# Mutating a Minibinder Against a Helix-Turn-Helix Regulator

The target is a helix-turn-helix transcriptional regulator from Moraxellaceae.

Target sequence: MNTHTPAQQATQPPITLPLDGLSRASQLLPFVGIGLSTLWKWTRAGKFPQPIKLSPTITVWKNKDVHAWLNQQAQLADSLPASNDDTNAGGVA

Starting sequence of the 63-residue minibinder: GPPRPPPRTLDEAADQAADEAREIGMTSDDAIMAVGIDLLEHRTGISLERAEALLRRWRARRA

This is the structural model for those sequences.
């Protein structure tokens, strides 16, 4: 009987991002939950962590900065007053 | 604007990726290349090496 572990690295991309290291834009998308064009627009606008250029054509982000940024966004969302948005519309159930 | 038709070749995909990088706001060739390479790799699944080669061909074509 083979050890029936879940299909490691098999069918699903990692949802979590390592706490250390560098990631390319496409690797960040499932973790951050935005599209690639949006990530680049936010980077250009200063609304996302500053990247590192490993070469003129290769840009990466520090995973630590992405984690910190996402935690900040979650705190801002928790701090917003309940308006006629997700609290009312989402609580319709 | 209206959606672009799907590309028929990788060179067309590279052209579209570069155009989108410019629409995002990239102005230098290096920035257009960096963004275009990521877009091309993400949409087509080709390696970054192949995406870079295709974007270098794009840059050479536009002179």

All structures and binding effects described here are predicted by computation, and none has been measured in a laboratory.

## 1. Glu20Asp/Asp38Asn

In the starting design, binder Glu20 in helix 1 forms a hydrogen bond with target Ser37, and binder Asp38 in helix 2 forms one with target Trp40. This variant shortens the first side chain and neutralizes the second.

Predicted binding is far weaker, so the starting sequence remains the working design. No reliable bound structure emerges. Asparagine may be a poorer hydrogen-bond acceptor for the tryptophan's ring NH, but either mutation could be responsible.

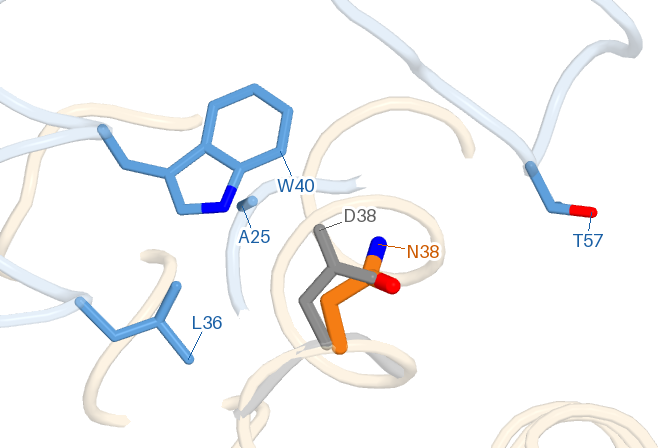
Asp38Asn, overlaid on the earlier design's pose, with the old side chain in gray, the new one in orange, and target Ala25, Leu36, Trp40 and Thr57 in blue. The close-ups each come from a single predicted structure, whose polar contacts are dashed; only those that persist from model to model count as bonds in the text.

## 2. Val35Ile

Binder Val35, in helix 2, rests against target Trp40. Isoleucine keeps its branched, nonpolar character and adds a carbon.

The mutation is computed to be unfavorable and is dropped. The binder's placement becomes uncertain, perhaps because the larger side chain fits poorly against the tryptophan ring.

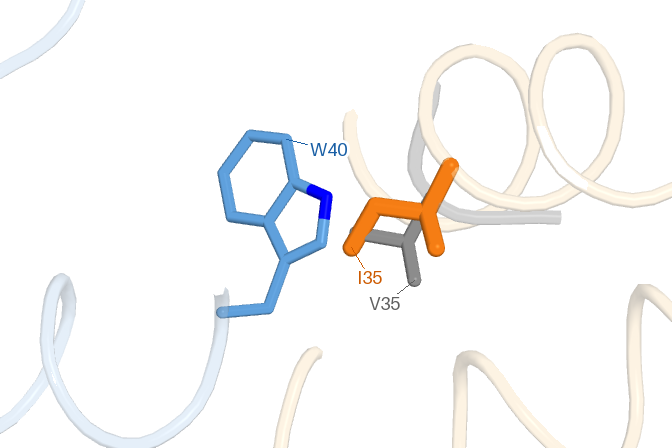
Val35Ile beside target Trp40.

## 3. Glu20Ile/Arg43Met

Two charged binder residues become nonpolar: Glu20, which hydrogen-bonds to target Ser37, and Arg43 in helix 2, which only grazes that serine.

The pair is expected to hurt binding badly and is set aside. There is no dependable model of its contacts. Isoleucine cannot supply the side-chain hydrogen bond, although the loss of either charge could also matter.

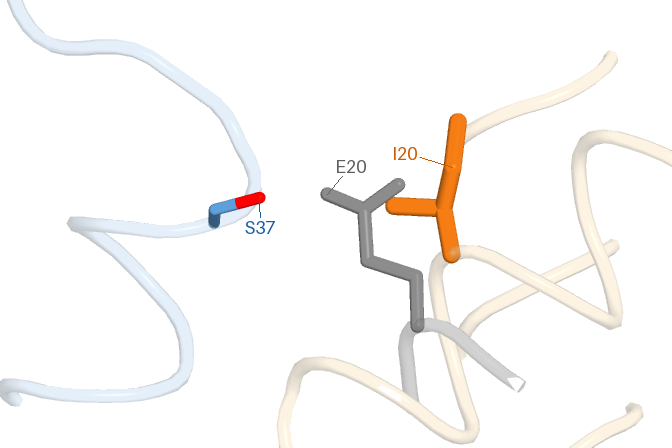
Glu20Ile near target Ser37.

## 4. Asp29Leu/Leu39Phe

Both mutations lie in the binder's helix 2. Asp29 has no lasting contact with the target, while Leu39 leans on target Leu36.

This variant is predicted to improve binding and becomes the working design. Binder Phe39 reaches target Ser37 as well as Leu36, Leu29 still makes no persistent contact, and binder Glu20 loses its hydrogen bond to Ser37. The broad aromatic ring plausibly covers this patch better, though an indirect contribution from Leu29 cannot be excluded.

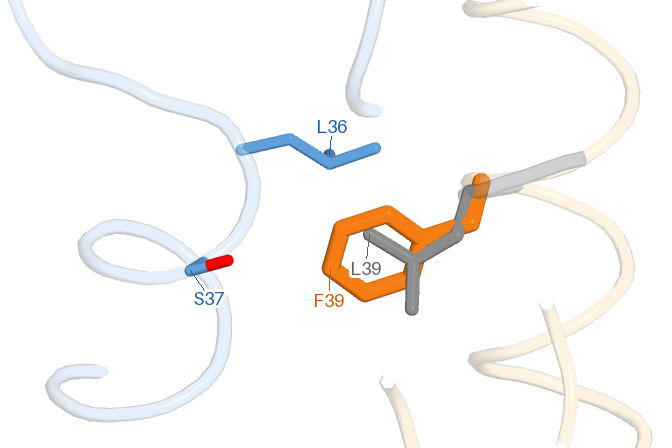
Leu39Phe with target Leu36 and Ser37.

## 5. Phe39Tyr

Tyrosine adds a hydroxyl to the binder's new ring, which lies against target Leu36 and Ser37.

Predicted binding is essentially unchanged, and Phe39 stays. Tyr39 retains the contact with target Leu36, but neither it nor binder Ile24 now presses against Ser37. The ring seems to be the useful feature, with the hydroxyl offering no net benefit.

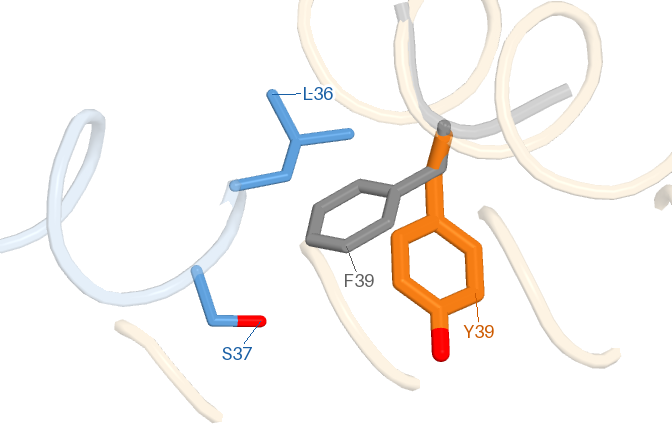
Phe39Tyr next to target Leu36 and Ser37.

## 6. Phe39Ser/Leu48Tyr

Binder Phe39, covering target Leu36 and Ser37, shrinks to a polar serine. Binder Leu48 in helix 3, which sits against target Arg24 and Ile58, grows to a tyrosine.

The combination is computed to be highly unfavorable and is discarded. It yields no well-defined complex. Serine probably leaves the target leucine uncovered, and tyrosine may crowd its neighbors, but these effects cannot be separated.

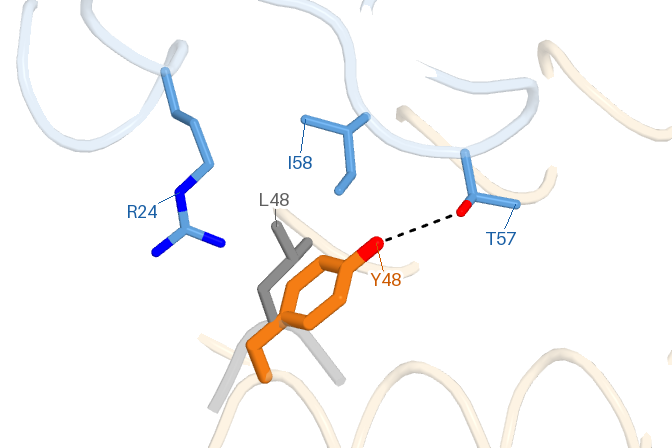
Leu48Tyr among target Arg24, Thr57 and Ile58.

## 7. Ala31Asp

Binder Ala31, early in helix 2, makes no consistent contact with the target. Aspartate puts a negative charge there.

Predicted binding is stronger, and the mutation joins the working design. Asp31 forms a salt bridge with target Lys53. Since this is the only mutation, the new pairing of opposite charges is the likely source of the gain.

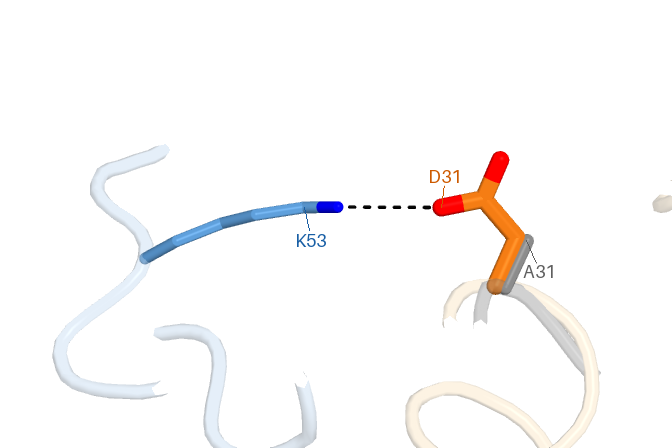
Ala31Asp with target Lys53.

## 8. Gly25Pro

Binder Gly25 lies in the loop between helices 1 and 2, where it brushes target Arg44. The mutation exchanges the most flexible residue for the most constrained.

Proline is predicted to impair binding severely, so glycine is retained. The bound arrangement is unresolved. The loop may need a backbone shape that glycine adopts easily, allowing neighboring Ile24 and Met26 to reach the target.

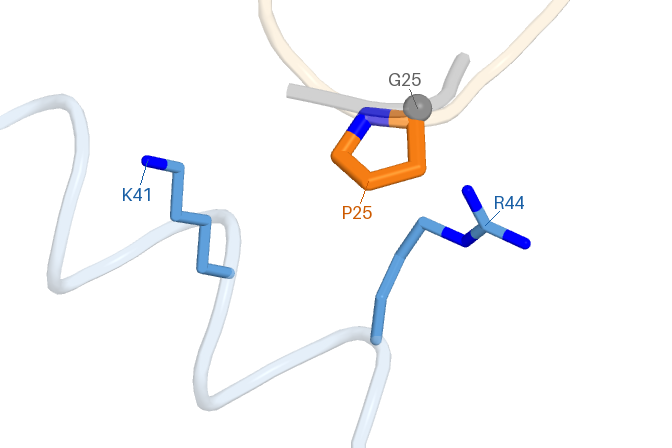
Gly25Pro near target Lys41 and Arg44.

## 9. Ile37Tyr/Glu41Trp

Large aromatic residues replace binder Ile37, which touches target Thr57, and binder Glu41, which makes a salt bridge with target Arg24. Both are in helix 2.

Predicted binding is much weaker, and neither mutation is kept. The binder cannot be placed reliably. Tryptophan has no charge to pair with the arginine, and the added bulk at either position may keep the helix from seating.

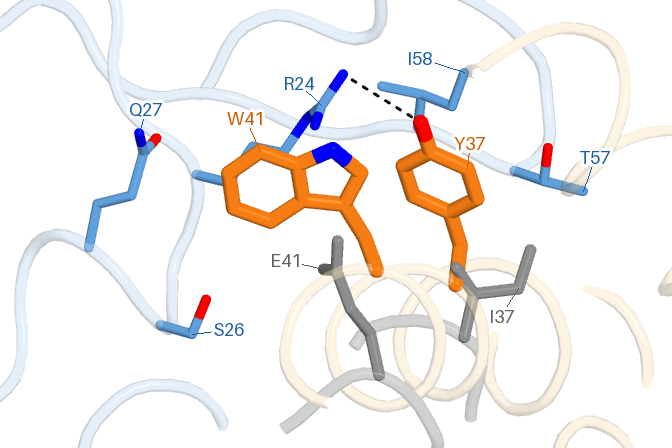
Ile37Tyr/Glu41Trp with target Arg24, Ser26, Gln27, Thr57 and Ile58.

## 10. Ile24Glu

Binder Ile24, at the end of helix 1, nestles among target Ser37, Trp40 and Lys41. Glutamate brings a negative charge to this site.

The change is expected to hurt binding greatly and is rejected. Glu24 gives up that packing for a backbone hydrogen bond with target Arg44, and binder Met26 loses contact with Trp40. Despite the nearby positive charges, the site appears to need nonpolar surface, which suits the tryptophan ring and the lysine's hydrocarbon stem.

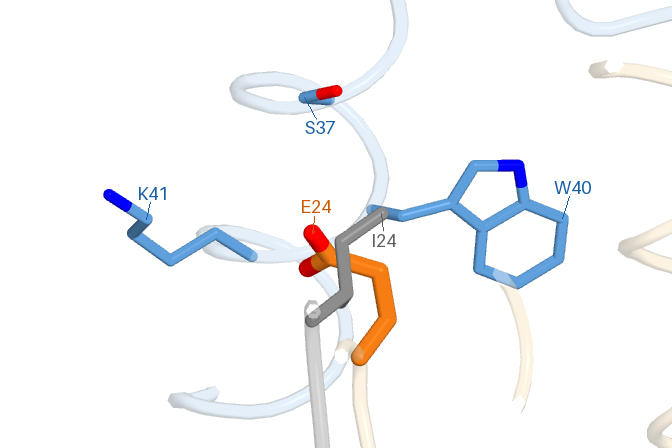
Ile24Glu among target Ser37, Trp40 and Lys41.

## 11. Gly25Tyr/Asp38Glu

Binder Gly25, in slight contact with target Arg44, gains a large ring. Binder Asp38, which abuts target Leu36 and hydrogen-bonds to Trp40, lengthens by a carbon.

This variant is computed to be strongly unfavorable, leaving the working design unchanged. Tyr25 lies against target Trp40 and Arg44, while binder Met26 loses its hold on Trp40. Glu38 pairs with target Arg24 in place of the aspartate's former partners. The new interactions apparently fail to repay the disruption around the tryptophan.

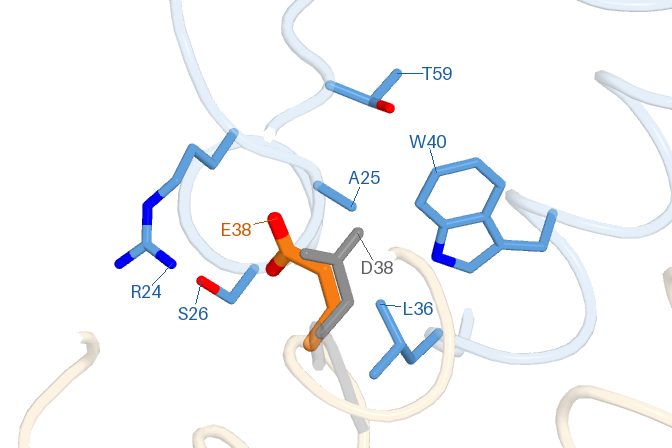
Asp38Glu with target Arg24, Ala25, Ser26, Leu36, Trp40 and Thr59.

## 12. Met33Asp/Val35Trp

In binder helix 2, Met33 touches target Thr57 and Val35 touches target Trp40. The first becomes short and charged, the second much larger.

Together they are predicted to impair binding sharply and are not adopted. Asp33 scarcely reaches Thr57, while Trp35 spreads across target Leu36, Ser37 and Trp40. Binder Ala34 gains contact with target Trp40, binder Asp38 meets target Ala25, and binder Glu41 hydrogen-bonds to target Ser26, but binder Phe39 loses Ser37. The bulky ring may shift the helix into a poorer fit, or the lost methionine packing may be costly.

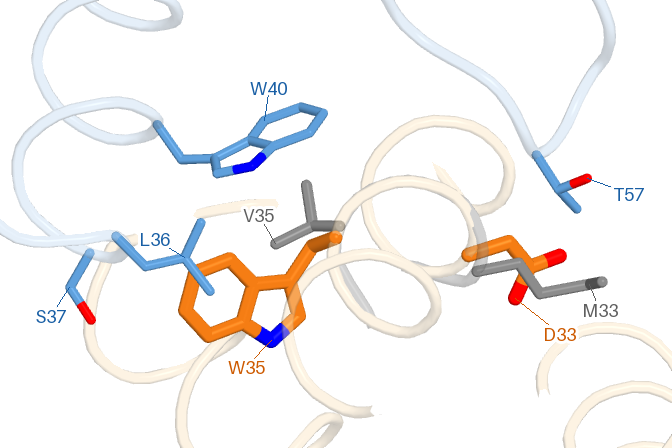
Met33Asp/Val35Trp beside target Leu36, Ser37, Trp40 and Thr57.

## 13. Met26Ser/Asp38Ile

Binder Met26 extends from the loop onto target Trp40 and Arg44, and binder Asp38 contacts target Leu36 while hydrogen-bonding to Trp40. This variant makes the first polar and the second nonpolar.

Predicted binding is far weaker, and both original residues stay. No trustworthy pose is found. Each mutation probably removes a different interaction with the tryptophan: nonpolar packing in one case, hydrogen bonding in the other.

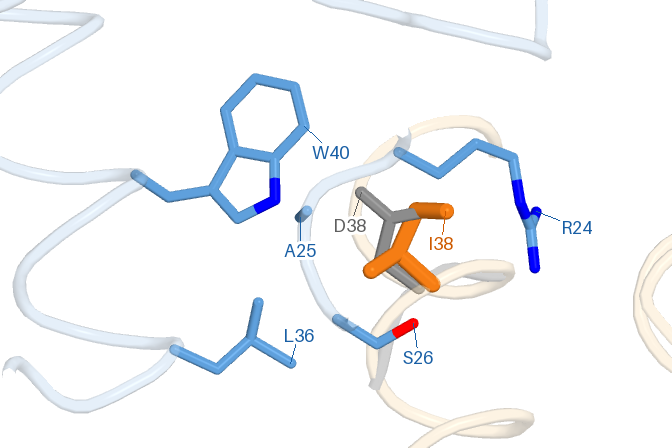
Asp38Ile, overlaid on the earlier design's pose, with target Arg24, Ala25, Ser26, Leu36 and Trp40.

## 14. Val35Ala

Alanine trims two methyl groups from binder Val35, where it meets target Trp40.

The mutation is expected to hurt binding considerably and is dropped. The geometry of the complex is uncertain, but alanine probably leaves a gap beside the ring. Given the isoleucine result, this position seems closely matched to the size of valine.

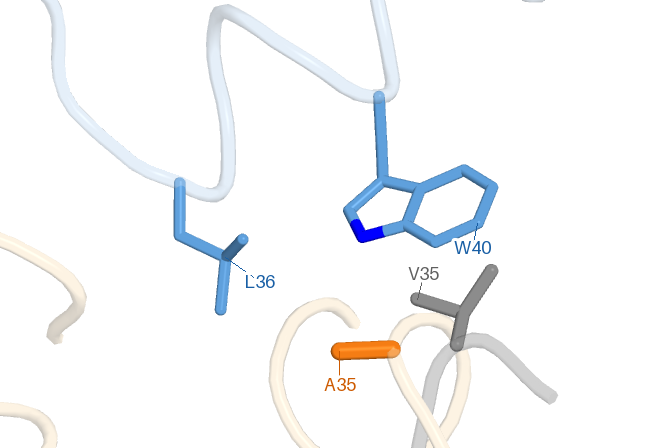
Val35Ala near target Leu36 and Trp40.

## 15. Glu20Asp/Arg50Glu

In the working design, neither binder Glu20 nor Arg50 in helix 3 maintains contact with the target. One is shortened, and the other has its charge reversed.

The pair is computed to be favorable and enters the working design. Neither new residue engages the target steadily, so contacts do not explain the gain. A more negative binder may suit this arginine- and lysine-bearing surface. The result also points toward Asp38Asn as the trouble in variant 1, although Glu20 still had a hydrogen bond to lose there.

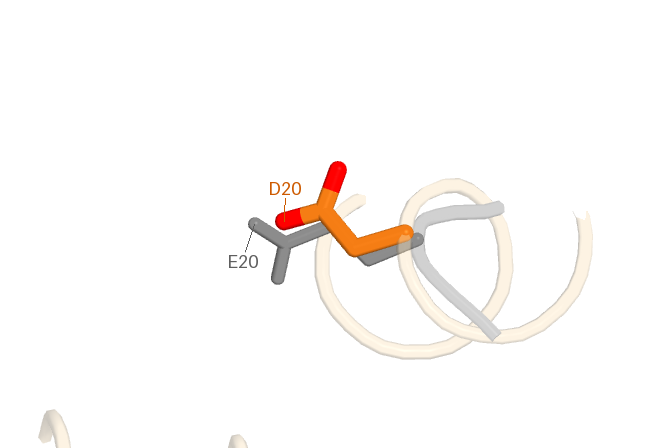
Glu20Asp, with no target residue close enough to be drawn.

## 16. Ala34Ser/Val35Ala

Binder Ala34, next to target Thr57, gains a hydroxyl, while binder Val35, against target Trp40, is cut back to alanine.

This variant is predicted to impair binding greatly and is set aside. It has no convincing bound structure. Val35Ala did similar damage alone and could account for the result, leaving the effect of serine unknown.

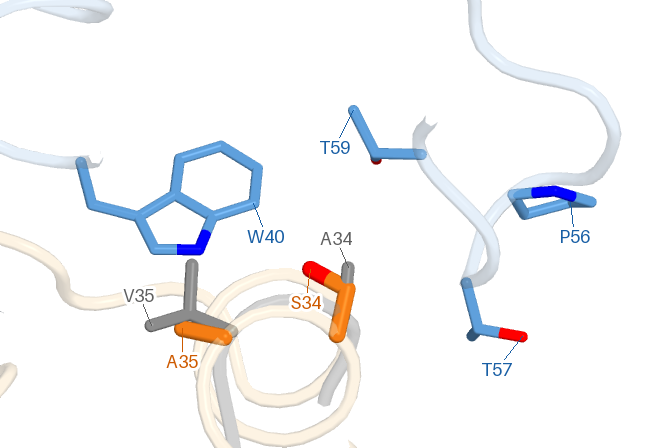
Ala34Ser/Val35Ala, overlaid on the earlier design's pose, with target Trp40, Pro56, Thr57 and Thr59.

## 17. Phe39Leu/Leu48Ala

Binder Phe39, in contact with target Leu36 and Ser37, reverts to leucine. Binder Leu48, resting on target Arg24 and Ile58, shrinks to alanine.

Predicted binding is much weaker, and the working design stands. Leu39 keeps Leu36 but loses Ser37, and Ala48 only skims Arg24. Reduced packing at either site, or both, is the likely cause.

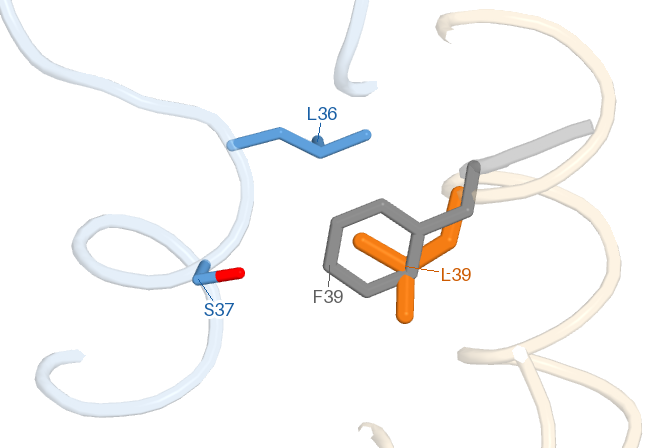
Phe39Leu with target Leu36 and Ser37.

## The final design

The best design is variant 15, which carries Glu20Asp/Asp29Leu/Ala31Asp/Leu39Phe/Arg50Glu. Its predicted binding is far stronger than that of the starting design, and its interface is modelled with confidence.

Final sequence: GPPRPPPRTLDEAADQAADDAREIGMTSLDDIMAVGIDFLEHRTGISLEEAEALLRRWRARRA

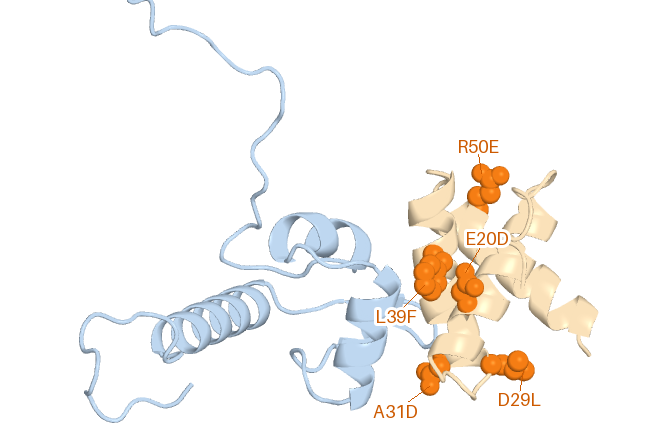
The final complex, with the target in pale blue, the binder in pale orange, and side chains that differ from the start as orange spheres.

## What this target wants from a binder

The predictions favor a close fit around target Trp40. The binder supplies nonpolar side chains at Ile24 and Met26, a valine-sized one at position 35, and a short hydrogen-bond acceptor at Asp38, with glycine preferred at loop position 25. An aromatic ring at binder position 39, phenylalanine or tyrosine, suits target Leu36.

The predictions also favor acidic residues that reach positive charges, as binder Asp31 does with target Lys53 and binder Glu41 with target Arg24. Binder Leu48 provides medium-sized nonpolar packing against target Arg24 and Ile58, while binder Met33 and Ala34 meet target Thr57. Of these positions, only 31 is tested alone. The remaining modelled contacts are untested: binder Asp30 with target Pro56, binder His42 with target Leu29 and Leu36, and a hydrogen bond from binder Glu52 to target Thr57.

The computed results argue against a negative charge at binder position 24, proline in place of Gly25, and resizing Val35. Variants that replace Asp38 or cut large packing residues down to serine or alanine also fare poorly, though always as paired mutations. New contacts are expected to help most when they leave the fit around target Trp40 intact.